A tryptophan on a helix of the target, a zinc-finger-containing protein from Pseudomonadota, marked this binding site, along with two phenylalanines and several charged side chains. The binder was a nanobody (VHH). All structures and binding outcomes here were computed predictions, and none was measured in an assay.

Target sequence: MPVPTACPYCEGPVALVNNREIYGREYGAWPYAYRCAPCDAMVGLHPATDLPLGTLANKQLRAARAVSKQLFHSVKDRFGFTRSQAYEWLALQMGIPKAECHFGWFDLERCAQAGAVCKEVRRG

Starting nanobody: QVQLVESGGGLVQPGGRLRLSCAASGFESISIFMQWYRQSPGTERELVAAIDDNEDDTDYGDSVKGRFTISRDNAKTTVYLEMNSLKPEDTATYYCSAVYGFSRYWGRGTQVTVSS

Co-folded model of the target and the binder:
Amino acid sequence: MPVPTACPYCEGPVALVNNREIYGREYGAWPYAYRCAPCDAMVGLHPATDLPLGTLANKQLRAARAVSKQLFHSVKDRFGFTRSQAYEWLALQMGIPKAECHFGWFDLERCAQAGAVCKEVRRG
Amino acid sequence: QVQLVESGGGLVQPGGRLRLSCAASGFESISIFMQWYRQSPGTERELVAAIDDNEDDTDYGDSVKGRFTISRDNAKTTVYLEMNSLKPEDTATYYCSAVYGFSRYWGRGTQVTVSS
């Protein structure tokens, strides 16, 4: 995922910040994020790199990603999936390439789709 | 009708070897996500091994790492569990599990007994 240079919501500048500026204290071993403060849009980084974990996300999108990912983790646990099995299964049910199946890359539509797929899982 | 049939269980001495097979039928697709579980009397079923459908990505329970190997045939309808250096603690009913679509399926199990 390329380093963001402009906010997708306002086209303004994106800053690399220490996450203390967001949370009031540092979290994690690599406490950095790309942020657009006016939009409250942000994304973390892969540890020891400047590479973003996904696309910049405002509060609504971050919440949608978190909720859909929590549902996905519940499915992974229920089915005893490896991480790779879980993502392959999700991509298959969503009808998307596995290479595009990352919650940090999902827009609201894909978050809703992922959530719906995970909610269809039957108790076994 | 979906079916999972395990085979290859039996009685073996400590240090011995066994190979379990799980044959899947009644599925219309090779996109079947397969795992091995085991259960001893009075315990919960535990994951033994899992294999990725389209990558050689595997996962193992801590107690079997380095001794057990999961693999799959080219047609992706049969999954194997090769068990080496077997211990009395490996005595259990071994179950094949498959996820297809939105449902999980279980085989009836095959008994493995490791005893002197």

Numbering ran sequentially along each chain, with no antibody scheme. At the start, that tryptophan, target Trp89, met binder Phe33 in CDR1 and Gly101 and Phe102 in CDR3, while CDR2 faced target Ser84, Gln85 and Glu88. Every mutation was in the binder, and each mutant was compared with the baseline, the best design so far.

## Mutant 1

The mutations were p.Asp53Glu and p.Gly101Lys. Asp53 had sat near the like-charged target Glu88, and the Gly101 backbone had hydrogen-bonded to target Trp89. Predicted binding was far weaker, with no reliable pose. Lysine may have fitted poorly where glycine approached the helix, but the two effects were not separated.

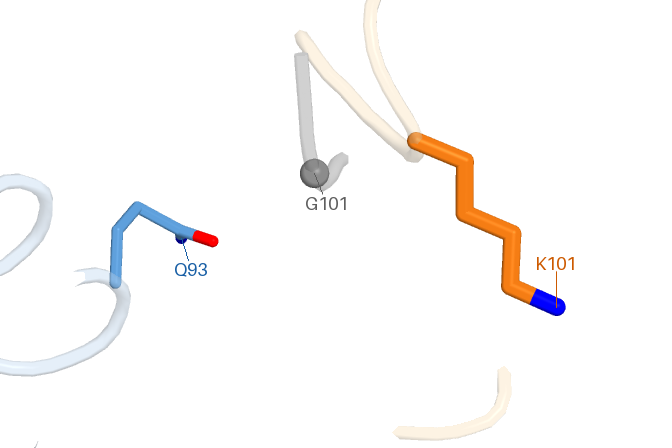
Close-up of p.Gly101Lys overlaid on the baseline pose, with the old residue gray, the new one orange and target Gln93 blue. These views use one predicted model apiece and draw its polar contacts as dashes; the description keeps to bonds found in a majority of the models.

## Mutant 2

This mutant paired p.Glu55Ala with p.Asp57Gln. Both old residues had contacted target Ser84, and Glu55 had formed a salt bridge with target Lys98. Predicted affinity was about the same, so the baseline stayed. Ala55 made no lasting contact, Gln57 only grazed Ser84, and binder Phe102 lost its backbone bond to target Arg122. A new hydrogen bond from binder Asp59 to target Thr82 may have compensated.

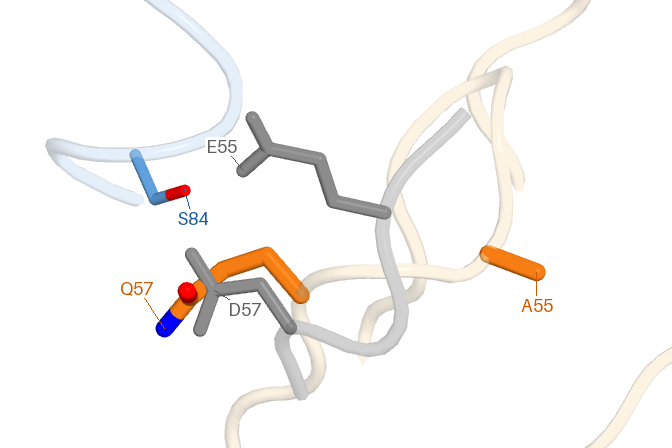
The mutations p.Glu55Ala and p.Asp57Gln near target Ser84, with the old binder overlaid on the new pose.

## Mutant 3

Here p.Asp52Gly accompanied p.Phe102Tyr. Asp52 had hydrogen-bonded to target Ser84, close to Glu88, while Phe102 had rested against target Trp89, Gln93, Val117 and Glu120. Predicted binding was stronger, and both mutations entered the baseline. Tyr102 traded target Gln93 for Val121, and Gly52 just brushed target Gln85. Relief of acid-acid repulsion or the altered ring packing may have outweighed hydrogen bonds lost elsewhere.

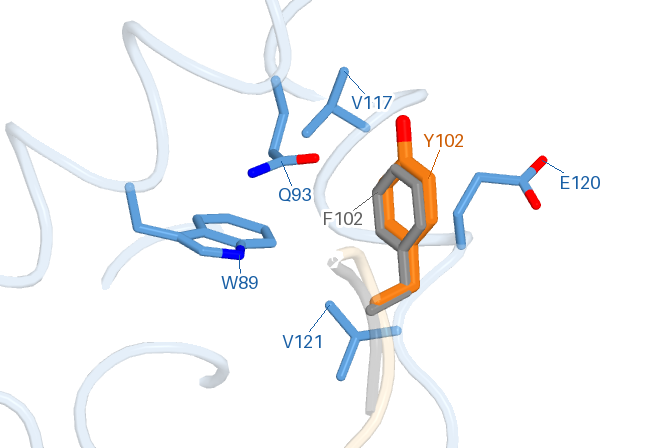
The p.Phe102Tyr site with target Trp89, Gln93, Val117, Glu120 and Val121.

## Mutant 4

In CDR1, p.Phe33Leu replaced a ring that had lain against target Phe81, Glu88 and Trp89. Predicted affinity was lower. Leu33 reached only Phe81, and hydrogen bonds elsewhere disappeared, suggesting that the broad ring had bridged the patch and steadied the pose.

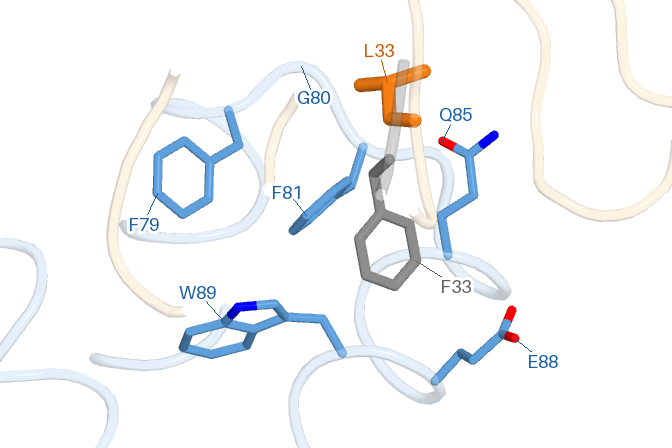
The p.Phe33Leu site with target residues including Phe81, Glu88 and Trp89.

## Mutant 5

The mutation p.Arg104Thr changed a residue that had hydrogen-bonded to the backbone of target Arg78 and Phe79 and leaned on Phe79. Predicted binding became far weaker, and no dependable pose emerged. Arginine suits the exposed carbonyls at a helix end, which threonine was probably too short to reach.

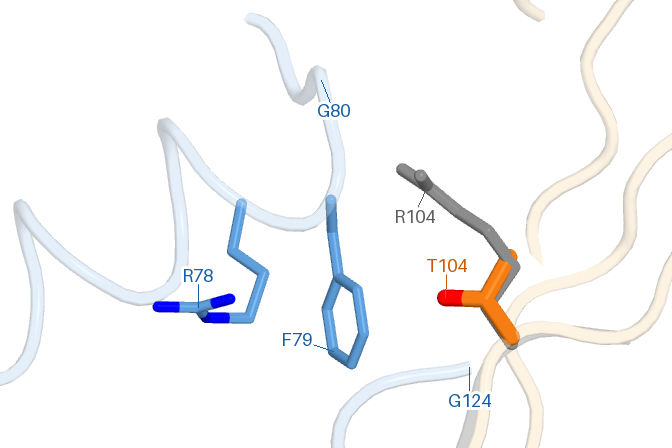
An overlay of p.Arg104Thr on the baseline pose, with target Arg78, Phe79 and Gly80.

## Mutant 6

Next came p.Ala50Phe and p.Asp59Glu. Ala50 had scarcely reached target Gln85, and Asp59 had rested on target Thr82. The pair gave lower predicted affinity. Phe50 met target Phe81 and Gln85, and Glu59 kept Thr82, but binder Tyr102 left target Trp89. The added bulk may have shifted the nanobody.

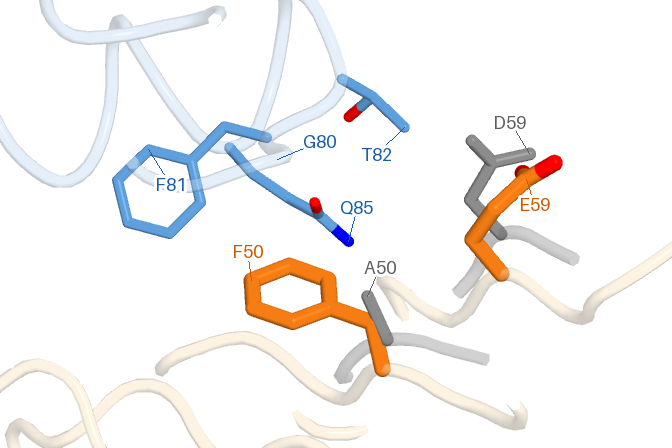
The mutations p.Ala50Phe and p.Asp59Glu with target Gly80, Phe81, Thr82 and Gln85.

## Mutant 7

Two tyrosines arrived through p.Gly52Tyr and p.Arg104Tyr. Gly52 had brushed target Gln85, and Arg104 had held the target backbone at Arg78 and Phe79. Predicted affinity was far lower, without a trustworthy pose. Loss of arginine's hydrogen bonds, crowding at binder position 52, or both could have been responsible.

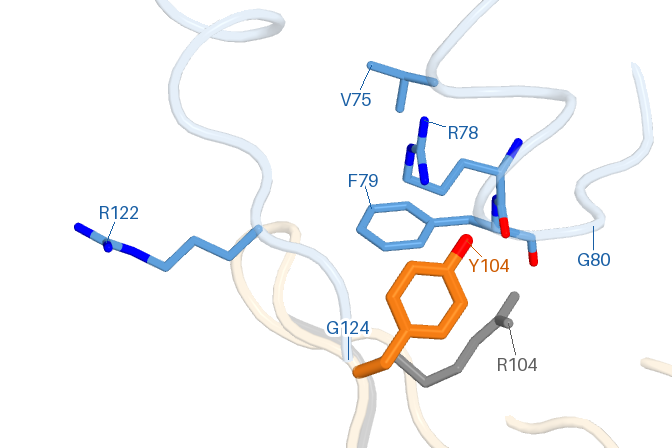
An overlay of p.Arg104Tyr on the baseline pose, with target residues including Arg78, Phe79 and Arg122.

## Mutant 8

With p.Ser31Ala, a serine in marginal contact with target Leu92 became alanine. Predicted binding was weaker. Ala31 had no persistent partner, but so small a contact change did not explain the result.

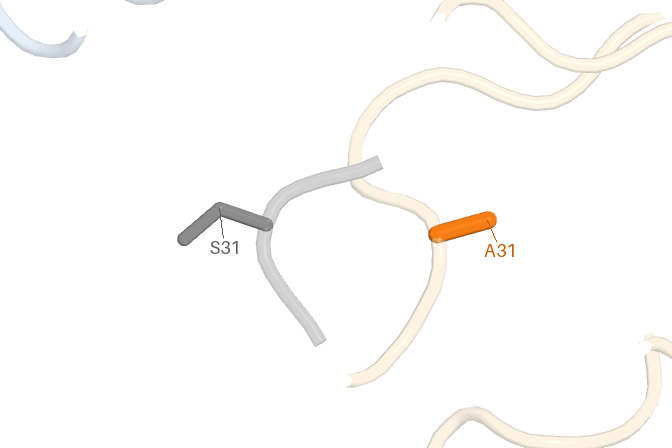
The p.Ser31Ala site, old binder overlaid on the new pose, with no target residue near enough to draw.

## Mutant 9

The single mutation p.Gly101Asp changed the glycine whose backbone had bonded to target Trp89. Far weaker predicted binding followed, and the nanobody could not be placed reliably. A carboxylate so close to the target may have been costly to strip of water, or the loop may have needed glycine's flexibility.

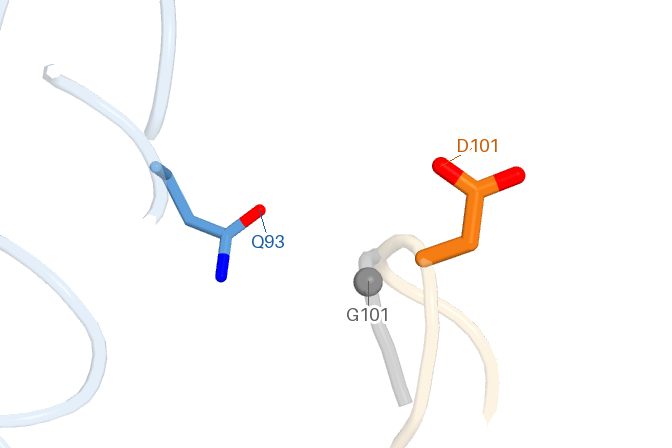
An overlay of p.Gly101Asp on the baseline pose, beside target Gln93.

## Mutant 10

This mutant carried p.Gly52Leu and p.Tyr102Glu. Gly52 had grazed target Gln85, and Tyr102 had covered target Trp89, Val117, Glu120 and Val121. Predicted affinity fell far lower, leaving no credible pose. Glutamate was plausibly a poor match for a largely nonpolar patch that already held an acid, though leucine may also have contributed.

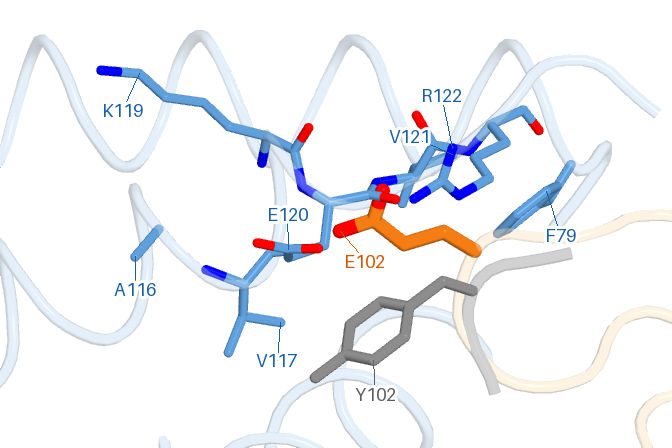
An overlay of p.Tyr102Glu on the baseline pose, with target residues including Val117, Glu120 and Val121.

## Mutant 11

The pair was p.Gln35Lys and p.Asp53His. Gln35 had hydrogen-bonded to the backbone of target Phe79, and Asp53 had lain against target Glu88. Predicted binding came out weaker. Lys35 bonded to the backbone of target Phe79 and Gly80, while His53 hardly reached Glu88. Partial burial of lysine's charge or lost packing may have outweighed the added bond.

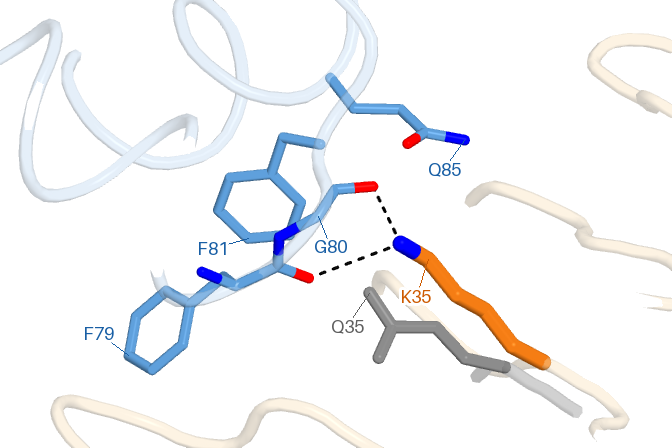
The p.Gln35Lys site with target Phe79, Gly80, Phe81 and Gln85.

## Mutant 12

In CDR2, p.Asp57Thr replaced an acid that had hydrogen-bonded to target Gln85 near Glu88. Predicted affinity was essentially unchanged, and the baseline kept Asp57. Thr57 bonded to Glu88 instead, and binder Met34 and Gln35 picked up target Gln85, apparently an even exchange.

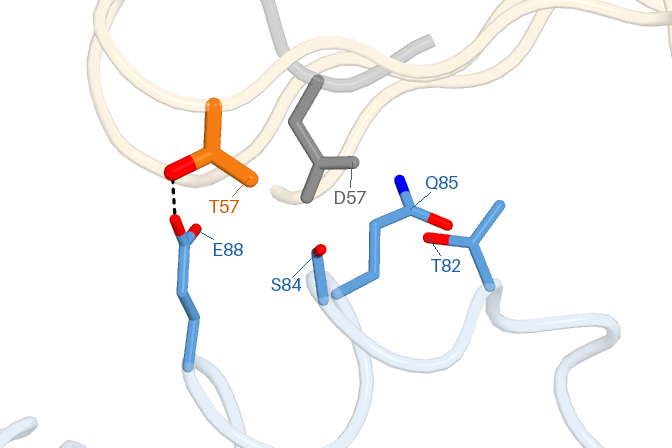
The p.Asp57Thr site with target Thr82, Ser84, Gln85 and Glu88.

## Mutant 13

The mutation p.Val99Ile lengthened a side chain that had sat against target Phe79 and Phe81. Predicted affinity was higher, and this mutant became the baseline. Ile99 kept both partners, and its extra carbon probably filled the space beside the rings more fully. Elsewhere, binder Phe33 gained target Gln85, while binder Tyr102 lost target Trp89.

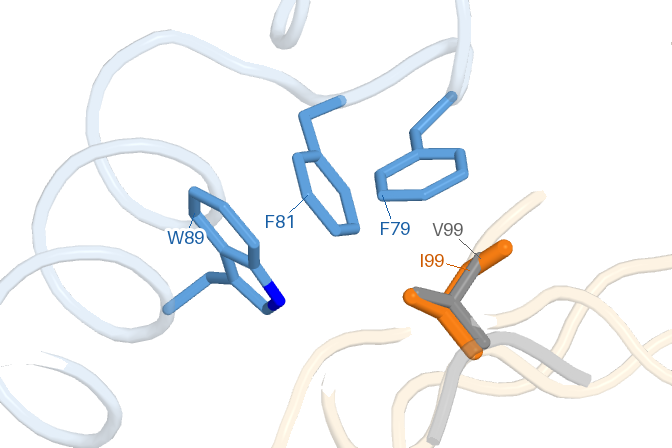
The p.Val99Ile site with target Phe79, Phe81 and Trp89.

## Mutant 14

Here p.Gln35Tyr joined p.Gly101Leu. The old residues had hydrogen-bonded to target Phe79 and Trp89, respectively. Binding was predicted to be far weaker, and no convincing pose was found. Either larger side chain could have obstructed a close polar contact.

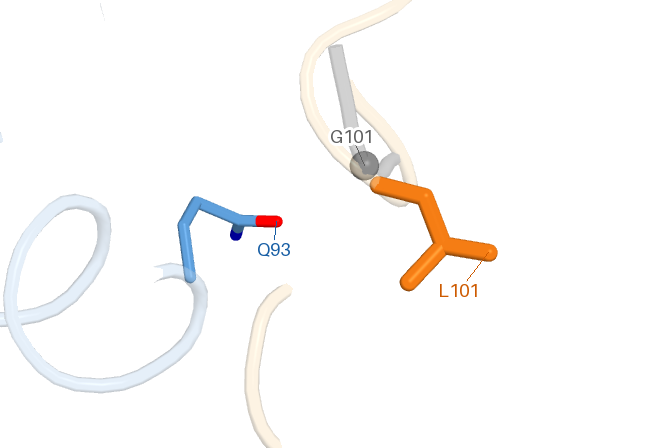
An overlay of p.Gly101Leu on the baseline pose, beside target Gln93.

## Mutant 15

The mutations were p.Asp57Phe and p.Gly101Asn. Asp57 had hydrogen-bonded to target Thr82, Ser84 and Gln85, and Gly101 to target Trp89. The result was far lower predicted affinity. Phe57 lay against target Ser84, Glu88 and Lys98, Asn101 kept the backbone bond, and binder Arg104 lost its bond to target Arg78. The missing polar network or strain in CDR3 may have been the cause.

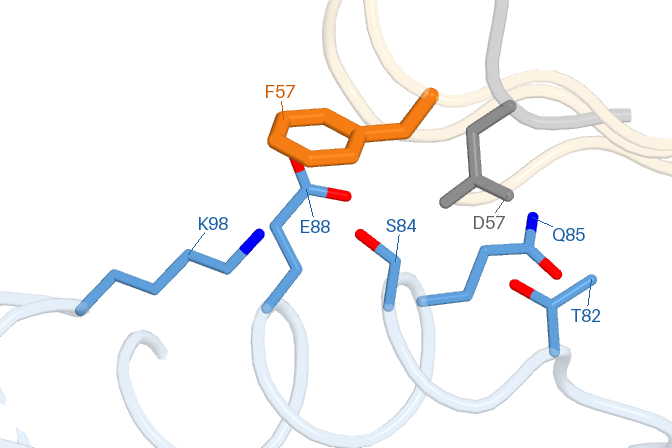
The p.Asp57Phe site with target Thr82, Ser84, Gln85, Glu88 and Lys98.

## Mutant 16

This mutant combined p.Ser31Lys and p.Asp53Tyr. Ser31 had skimmed target Leu92, and Asp53 had sat near target Glu88. Predicted binding grew stronger, and the baseline took both. Lys31 settled against Leu92, Tyr53 covered Glu88 and Leu92, and binder Tyr102 regained target Trp89. Covering the leucine and removing a repulsion probably helped, though neither mutation was tested alone.

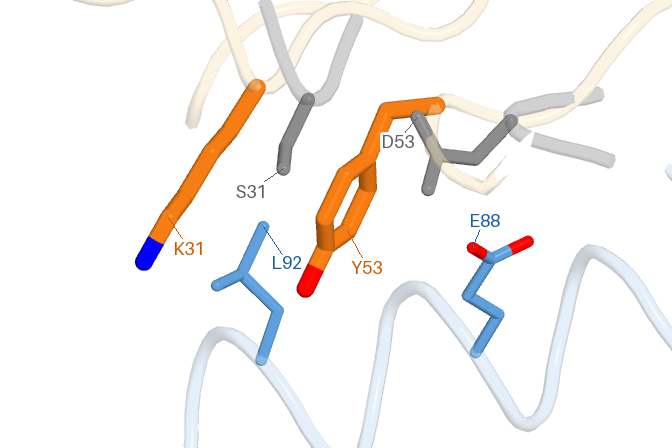
The mutations p.Ser31Lys and p.Asp53Tyr with target Glu88 and Leu92.

## Mutant 17

With p.Gly101Tyr, an aromatic residue replaced the glycine bonded to target Trp89. Affinity was predicted to be lower. Tyr101 kept the backbone bond, but binder Tyr102 lost target Val117, suggesting a displaced loop. Since tyrosine cost less than aspartate had on an earlier baseline, size alone seemed not to govern this position.

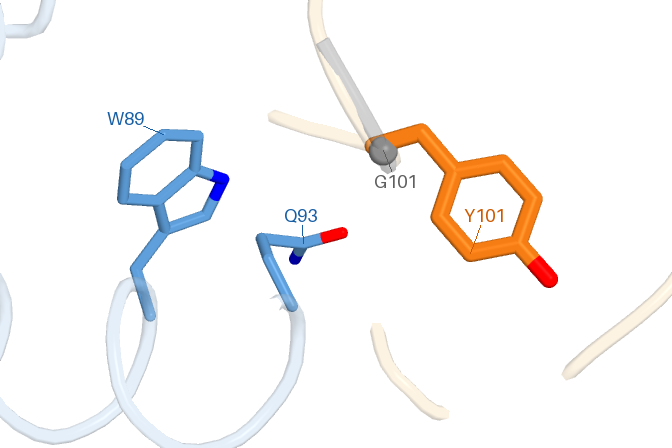
The p.Gly101Tyr site with target Trp89 and Gln93.

## What the predictions favored

Mutant 16 was the best design, carrying p.Ser31Lys, p.Asp52Gly, p.Asp53Tyr, p.Val99Ile and p.Phe102Tyr. Its predicted binding was far stronger than the starting nanobody's, and its interface was modelled with moderate confidence.

Final nanobody: QVQLVESGGGLVQPGGRLRLSCAASGFESIKIFMQWYRQSPGTERELVAAIGYNEDDTDYGDSVKGRFTISRDNAKTTVYLEMNSLKPEDTATYYCSAIYGYSRYWGRGTQVTVSS

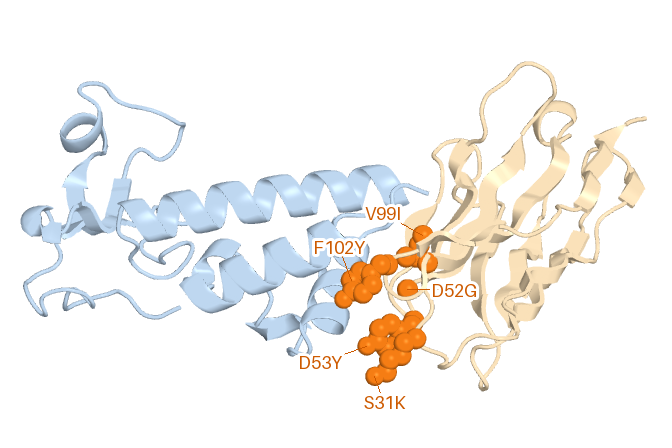
The final complex, with the target pale blue, the binder pale orange and side chains differing from the start as orange spheres.

The predictions favored close nonpolar packing on the target's aromatic patch: binder Phe33 across target Phe81 and Trp89, binder Ile99 against target Phe79 and Phe81, and a ring at binder 102 reaching target Val117. They also favored glycine at binder 101 and arginine at 104, which, like binder Gln35, hydrogen-bonded to the target backbone.

At the edge, the preferred design shed the acids at binder 52 and 53 near target Glu88 and covered target Leu92 with binder Lys31 and Tyr53, although these changes came only in pairs. Binder 57 accepted several polar side chains, and the salt bridge from binder Glu55 seemed dispensable. The predictions argued against shrinking binder 33 or 104, adding any tested side chain at 101 and, less certainly, placing an acid at 102 or bulk at 50 and 52.